Designing a nanobody against an acyl carrier protein

How can a binder hold a surface that mixes acidic side chains with oily ones and exposed backbone? Covering a carboxylate or a peptide group costs it its water, so the binder must offer replacement hydrogen bonds while also fitting the nonpolar spots. That is the problem posed by this site on an acyl carrier protein from Bacteroidota.

The target sequence is MSEIAEKVKAIIIDKLGVEASEVTPEASFTNDLGADSLDTVELIMEFEKEFNVSIPDDQAENIGTVGQAISYLEEHAK

The starting nanobody (VHH) is QVQLVESGGGLVQPGGSLRLSCAASGFTLSDYNLYWVRQAPGKGPEWLSHMFAKNGRTKYTDSVKGRFTISRDNAKNTLYLQMNSLKPDDTAVYYCVAAEVDIYGELYWGQGTQVTVSS

Backbone model:
């Protein structure tokens, strides 16, 4: 539970301009939350900065939903 | 073919106002995330404002918040930037950008319009 999940949600709301109710684990960044390619890069950079992690491009390609982002960060942040 | 054409730039005194237009052809603006970006001489690009396709929400960078307003007229397929309380530091070439809502989507740039704020 997650302090990580709360921070991820806050970043997404701030960067994508969406309502908190739209940010569910199943939500797709592009299809559900309206992210473009610039938004995606910015989100990855904010996650790296906030959680002091590296997210290589090939791993970033596998992060298409909010839940996938949270899972990655829970596994690799610390 | 997709085109964005900016207009409305010019010379204006400090404290003045300008409205920039960005007319789109070849696509429907409301399906795209929309941005205004400026580039001053010797500086990197500054992303000023963002209008989201999904819900029409807008965001602004701190340097222009409260002074600039992004808006869209869907009937004219045109994006606008209303610039008030202009300062010499606002001098730059202003570009509109339309971004496909896709992780690998294209960005479409206009040619830019010059804004010069000087007494």
């Amino acid at each position: 539970m997650s302090e990580i999940a709360e921070k991820v949600k806050a970043i997404i709301i701030d960067k994508l301009g969406v309502e908190a109710s739209e940010v569910t684990p199943e939500a797709s960044f592009t299809n559900d939350l309206g992210a473009d390619s610039l938004d995606t890069v910015e989100l990855i950079m904010e996650f790296e900065k906030e959680f002091n992690v590296s997210i290589p491009d090939d791993q970033a390609e596998n992060i298409g939903t909010v839940g996938q982002a949270i899972s990655y960060l829970e596994e690799h942040a610390k | 073919q997709v085109q964005l054409v900016e207009s409305g730039g010019g010379l204006v005194q400090p404290g003045g106002s300008l409205r920039l237009s960005c007319a789109a052809s070849g696509f429907t603006l409301s399906d795209y995330n929309l941005y205004w970006v400026r580039q001053a001489p010797g500086k990197g690009p500054e992303w000023l404002s963002h209008m989201f396709a999904k819900n029409g929400r807008t965001k602004y960078t701190d340097s222009v918040k409260g002074r600039f307003t992004i808006s869209r007229d869907n009937a004219k397929n045109t994006l606008y930037l209303q610039m008030n309380s202009l300062k010499p530091d606002d001098t730059a070439v202003y570009y509109c950008v339309a971004a496909e809502v896709d992780i690998y989507g294209e960005l479409y740039w206009g040619q830019g319009t010059q804004v010069t704020v000087s007494s």

Numbering runs sequentially along each chain, without an antibody numbering scheme. All structures here are predicted, and the effect of each substitution is deduced from the modelled interface, not measured.

At the start, the binder's CDR2 loop faces the target's D14 to E22 stretch and reaches across to D32. CDR1, CDR3 and neighboring framework residues meet the target between G34 and T40. Each candidate carries one substitution in the binder and is compared with the reference, the best design so far, which initially is the starting nanobody.

Problem. What does E100L, in CDR3, do to the design?

Solution. It is computed to be strongly unfavorable, and the reference stands. E100 only grazes the target's D36 and S37, yet with leucine the complex cannot be modelled reliably. Such light contacts do not explain so large a loss.

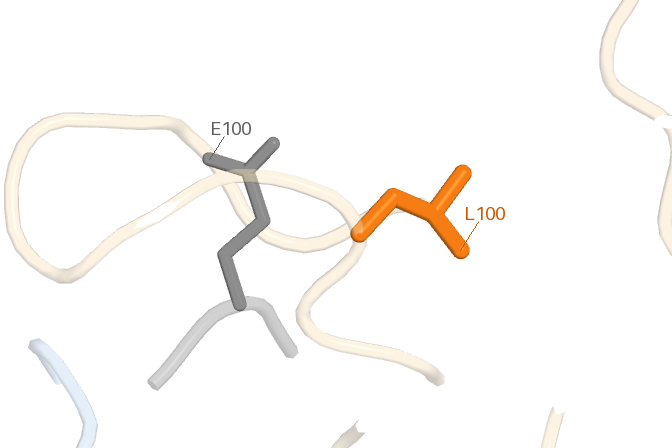
E100L, laid onto the reference's pose, with the old side chain gray and the new one orange; target residues, blue in these close-ups, are too distant to be drawn. The close-ups each come from a single predicted structure, whose polar contacts are dashed; a bond that most other predictions lack is treated as absent in the text.

Problem. How does R57P, in CDR2, fare?

Solution. This candidate is expected to be a weaker binder and is dropped. R57 hydrogen-bonds to the backbone of the target's G17 and forms a salt bridge with its E19. Proline can do neither and may also distort the loop, though no dependable pose emerges to check this.

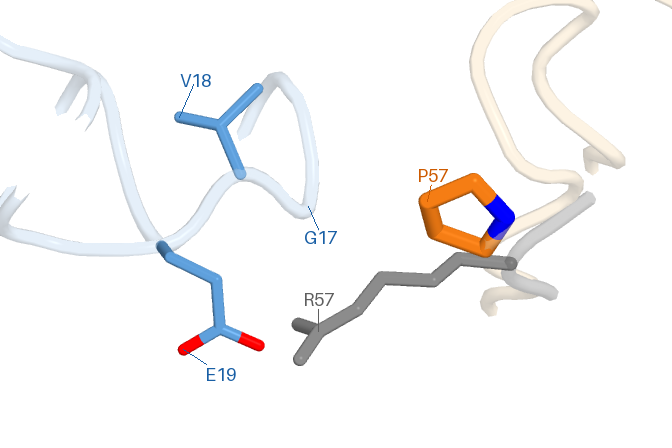
R57P beside the target's G17, V18 and E19.

Problem. What follows from K54F, also in CDR2?

Solution. The substitution is computed to be unfavorable and is not kept. K54 lies along the target's L33 and G34, forms a salt bridge with E22 and hydrogen-bonds to the backbone of D32. The candidate's placement is uncertain, but a phenyl ring has neither the charge nor the donor those bonds require.

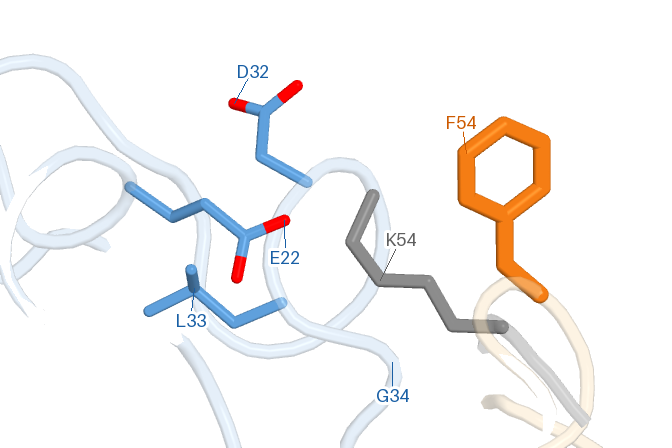
K54F with the target's E22, D32, L33 and G34.

Problem. What happens with K54G at the same position?

Solution. A weaker binder is expected, so K54 stays. Glycine makes no lasting contact with the target. The binder's R57 finds new backbone bonds to the target's L16 and L33 but loses its salt bridge with E19. Together, the two substitutions suggest that this spot suits a long side chain with a positive tip.

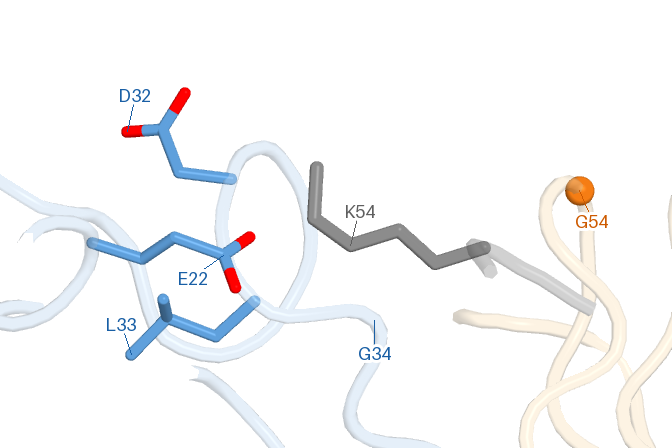
K54G with the target's E22, D32, L33 and G34.

Problem. How does Y104H, in CDR3, compare with the reference?

Solution. It is computed to be about neutral, and the reference is unchanged. Either ring merely brushes the target's E61. The binder's R57 also loses its salt bridge with the target's E19, at little apparent cost.

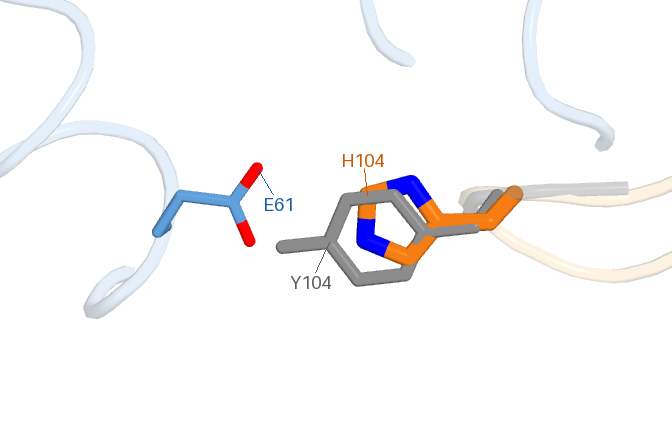
Y104H near the target's E61.

Problem. What is the effect of R57Y, in CDR2?

Solution. The candidate is expected to be a stronger binder and becomes the reference. Arginine's bonds to the target's G17 and E19 give way to a ring resting against L16 and G17. Nearby, the binder's F52 trades contact with G17 for D39, K54 reaches V18, and K59 moves its backbone bond from D14 to K15. Covering the leucine and the flat glycine probably outweighs the lost salt bridge.

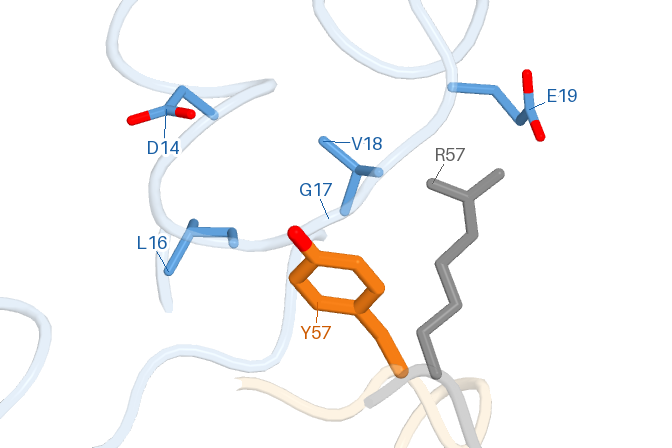
R57Y among the target's D14, L16, G17, V18 and E19.

Problem. What comes of E100P, in CDR3?

Solution. Proline here is computed to be unfavorable and is set aside. It still grazes the target's D36, though no longer S37, which hardly accounts for the result. Since leucine also fares poorly, E100 may help shape the binder's own loop.

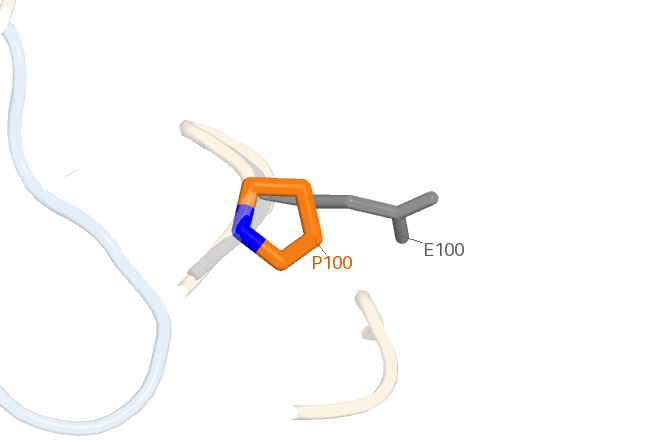
E100P, with no target residue near enough to be drawn.

Problem. How does the design respond to N55G, in CDR2?

Solution. It is expected to be a much weaker binder, so N55 remains. The asparagine hydrogen-bonds to the backbone of the target's G17, whereas glycine holds no consistent contact. The binder's K54 also loses its bond to the target's D32, although Y57 gains one to the backbone of D14. N55 may therefore steady the whole loop tip.

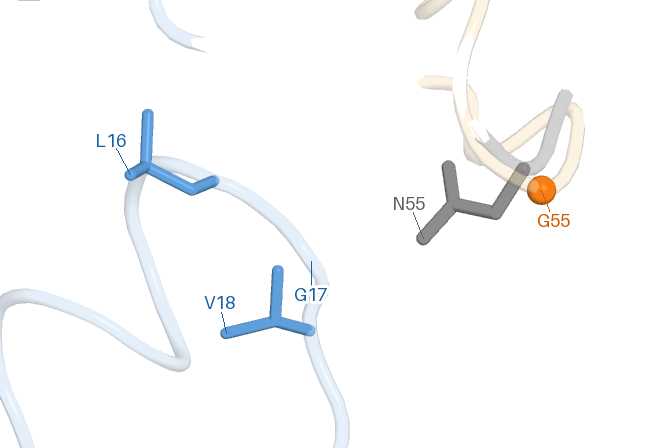
N55G beside the target's L16, G17 and V18.

Problem. What does L107Y, in CDR3, do?

Solution. The substitution is computed to be favorable and joins R57Y in the reference. Leucine touches only the target's L38. Tyrosine keeps that contact, extends to D36, and hydrogen-bonds to D36, S37 and the backbone of L38. A ring tipped with a hydroxyl seems well matched to a place where oily and polar groups adjoin.

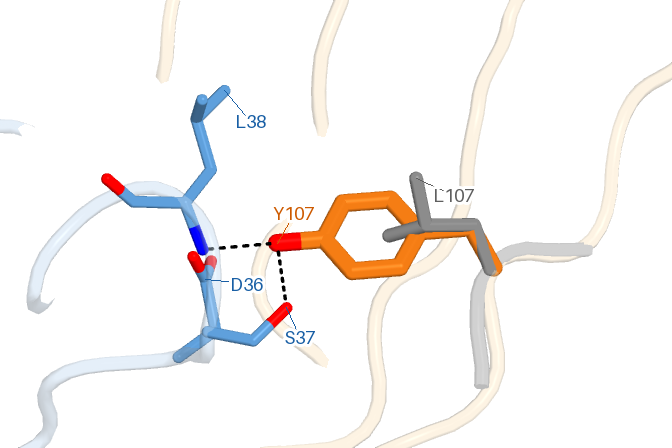
L107Y with the target's D36, S37 and L38.

Problem. How does Y57A, in CDR2, fare?

Solution. Alanine is expected to give a weaker binder, and tyrosine is retained. Where the ring covers the target's L16 and G17, the methyl group scarcely reaches G17. The binder's F52 also loses contact with the target's D39. A side chain this small apparently leaves the patch uncovered.

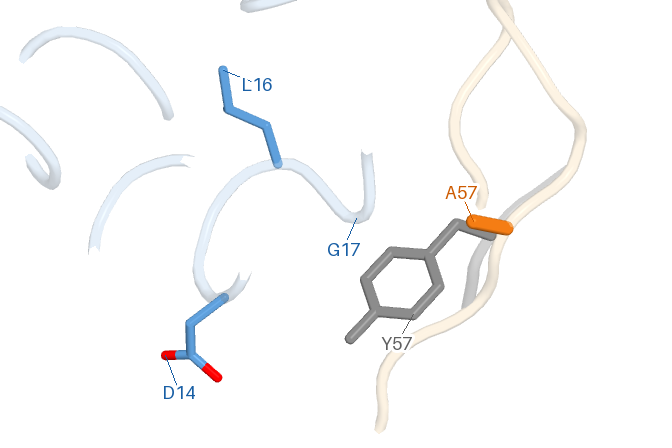
Y57A with the target's D14, L16 and G17.

Problem. What is the result of Y57R in the present reference?

Solution. It is computed to be highly unfavorable and is discarded. Arginine touches the target's G17 and bonds to the backbone of G17 and V18, but gives up L16 and does not recover the E19 salt bridge. The binder's F52 and K54 lose contact with D39 and G34, respectively. The backbone bonds seem a poor exchange for the ring's fit.

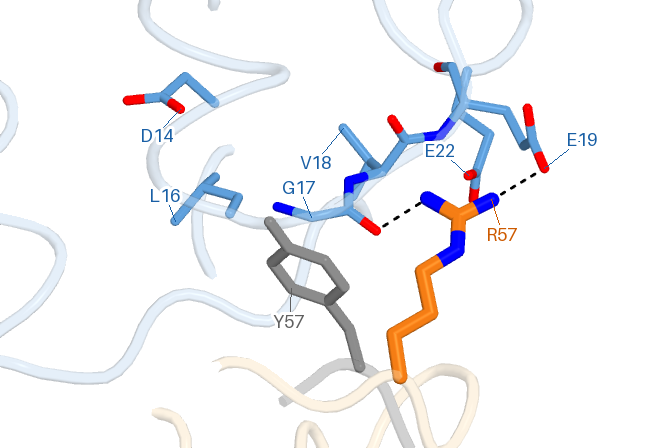
Y57R among the target's D14, L16, G17, V18, E19 and E22.

Problem. What follows from N33S, in CDR1?

Solution. A far weaker binder is expected, and N33 stays. Its amide hydrogen-bonds to the target's D36, D39 and the backbone of G34, while the shorter serine holds only D36. The binder's K54 also loses the target's V18, E22 and D32, which suggests that N33 helps seat CDR2 as well.

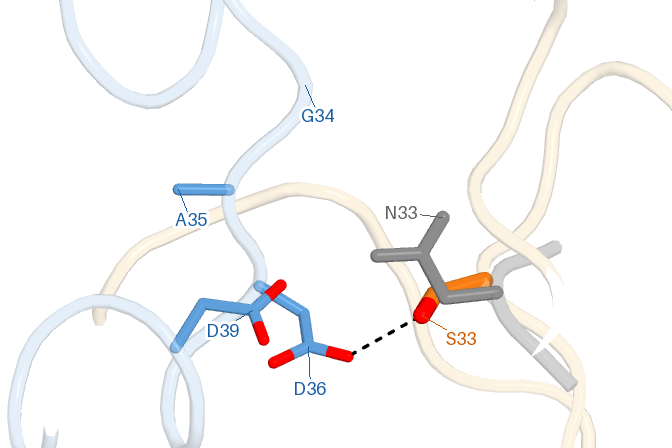
N33S with the target's G34, A35, D36 and D39.

Problem. How does Y57N, in CDR2, compare?

Solution. This substitution is computed to be unfavorable, leaving the reference as it is. Asparagine bonds to the backbone of the target's G17 but does not cover L16, and the binder's F52 and K54 again lose D39 and G34. A small polar group appears unable to stand in for the ring.

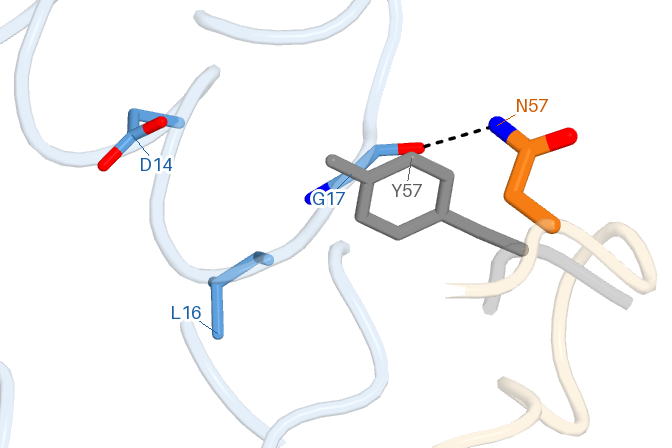
Y57N with the target's D14, L16 and G17.

Problem. What happens with I103R, in CDR3?

Solution. The candidate is expected to be a stronger binder and is carried forward as the reference. Isoleucine only skims the target's T30, S37 and T40. Arginine lies against T40 and E61 and hydrogen-bonds to the backbone of A60 and I63, while its own backbone bonds to S37. The binder's Y107 exchanges a hydrogen bond with S37 for close contact. Arginine's reach and donors probably explain the gain, and its charge suits the acidic surroundings.

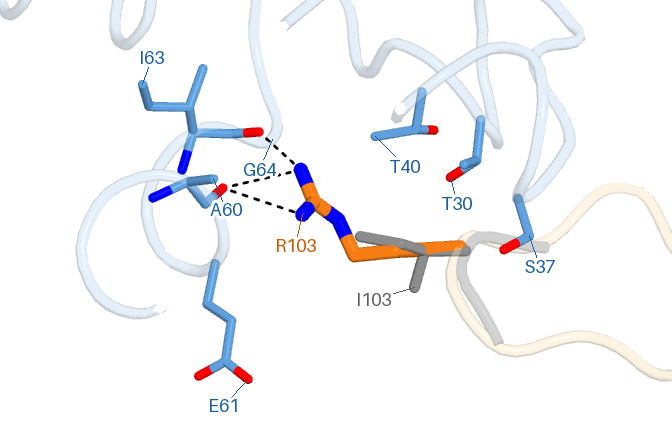
I103R among the target's T30, S37, T40, A60, E61, I63 and G64.

Problem. What is the effect of Y57D, in CDR2?

Solution. Aspartate is computed to be very unfavorable and is not adopted. In this reference, Y57 covers the target's L16 and G17 and bonds to the backbone of D14. Aspartate just grazes G17, and the binder's F52 and K54 lose D39 and G34. Its negative charge, near an acidic surface, may add to the cost of losing the ring.

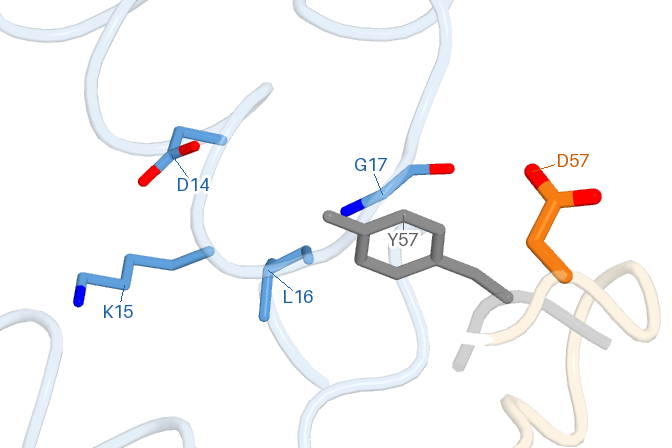
Y57D with the target's D14, K15, L16 and G17.

Problem. What does N33D, in CDR1, do?

Solution. The result is expected to be a much weaker binder, so asparagine is kept. No reliable pose is found. Aspartate is nearly the same shape, but it lacks the amide's donor and would put a negative charge beside the target's D36 and D39, likely turning hydrogen bonds into repulsion.

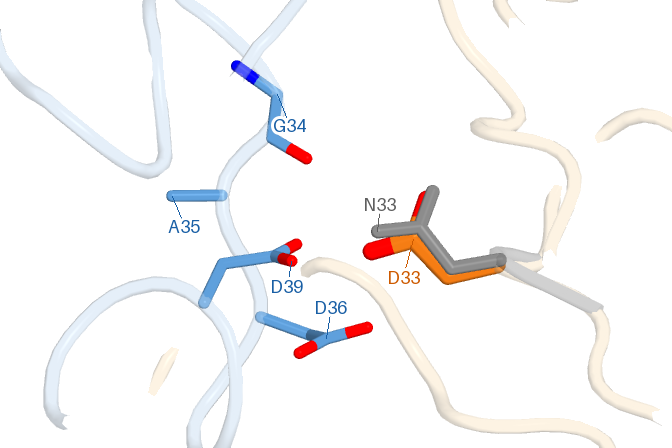
N33D, laid onto the reference's pose, with the target's G34, A35, D36 and D39.

Problem. How does Y57R fare with R103 in place?

Solution. It is again computed to be strongly unfavorable, and Y57 remains. This time the complex has no trustworthy arrangement, so arginine's contacts are unknown. Losing the ring's fit against the target's L16 and G17 is a plausible cause.

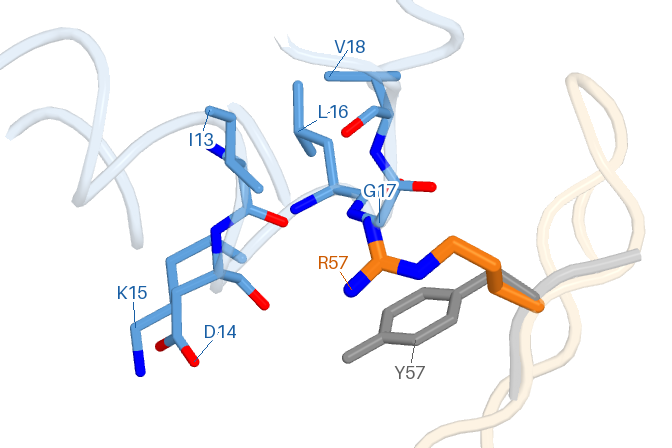
Y57R, laid onto the reference's pose, beside the target's I13 to V18.

Problem. What comes of E106K, in CDR3?

Solution. The computed effect is negligible, and the reference stands. Neither side chain keeps any contact with the target. Adding positive charge away from the interface seems to offer little, even with an acidic partner.

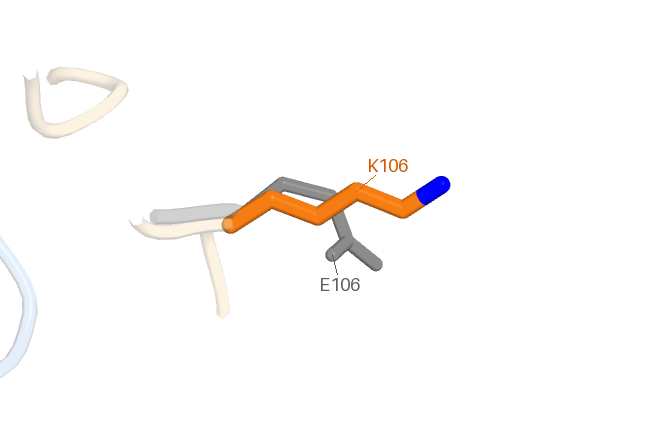
E106K, with no target residue close enough to be drawn.

The best design combines R57Y, I103R and L107Y. It is expected to be a much stronger binder than the starting nanobody, and its interface is predicted with confidence.

Its sequence is QVQLVESGGGLVQPGGSLRLSCAASGFTLSDYNLYWVRQAPGKGPEWLSHMFAKNGYTKYTDSVKGRFTISRDNAKNTLYLQMNSLKPDDTAVYYCVAAEVDRYGEYYWGQGTQVTVSS

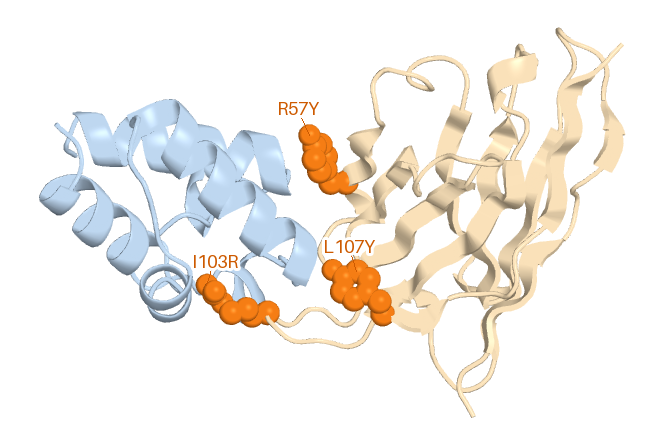
The final complex, with the target pale blue, the binder pale orange and the side chains that differ from the start as orange spheres.

What does this target want from a binder? Around its D36 and D39, the predictions favor uncharged hydrogen-bond donors, notably the binder's N33 and Y107. The modelled interface also has the binder's Y35 and H50 bonding to these acids and W47 against the target's L38, though those positions are not varied here. Over the target's L16 and G17, the favored arrangement is a tyrosine ring at binder position 57, with the N55 amide bonding to the backbone alongside. Long positive side chains are favored where they reach definite partners: K54 toward the target's E22 and D32, and R103 toward the backbone of A60 and I63.

The predictions argue against an acid or a shorter side chain at binder position 33, glycine at 54 or 55, phenylalanine at 54, and small or charged replacements for Y57. They also favor keeping E100, despite its slight contact with the target, while the changes tried at 104 and 106 make little difference.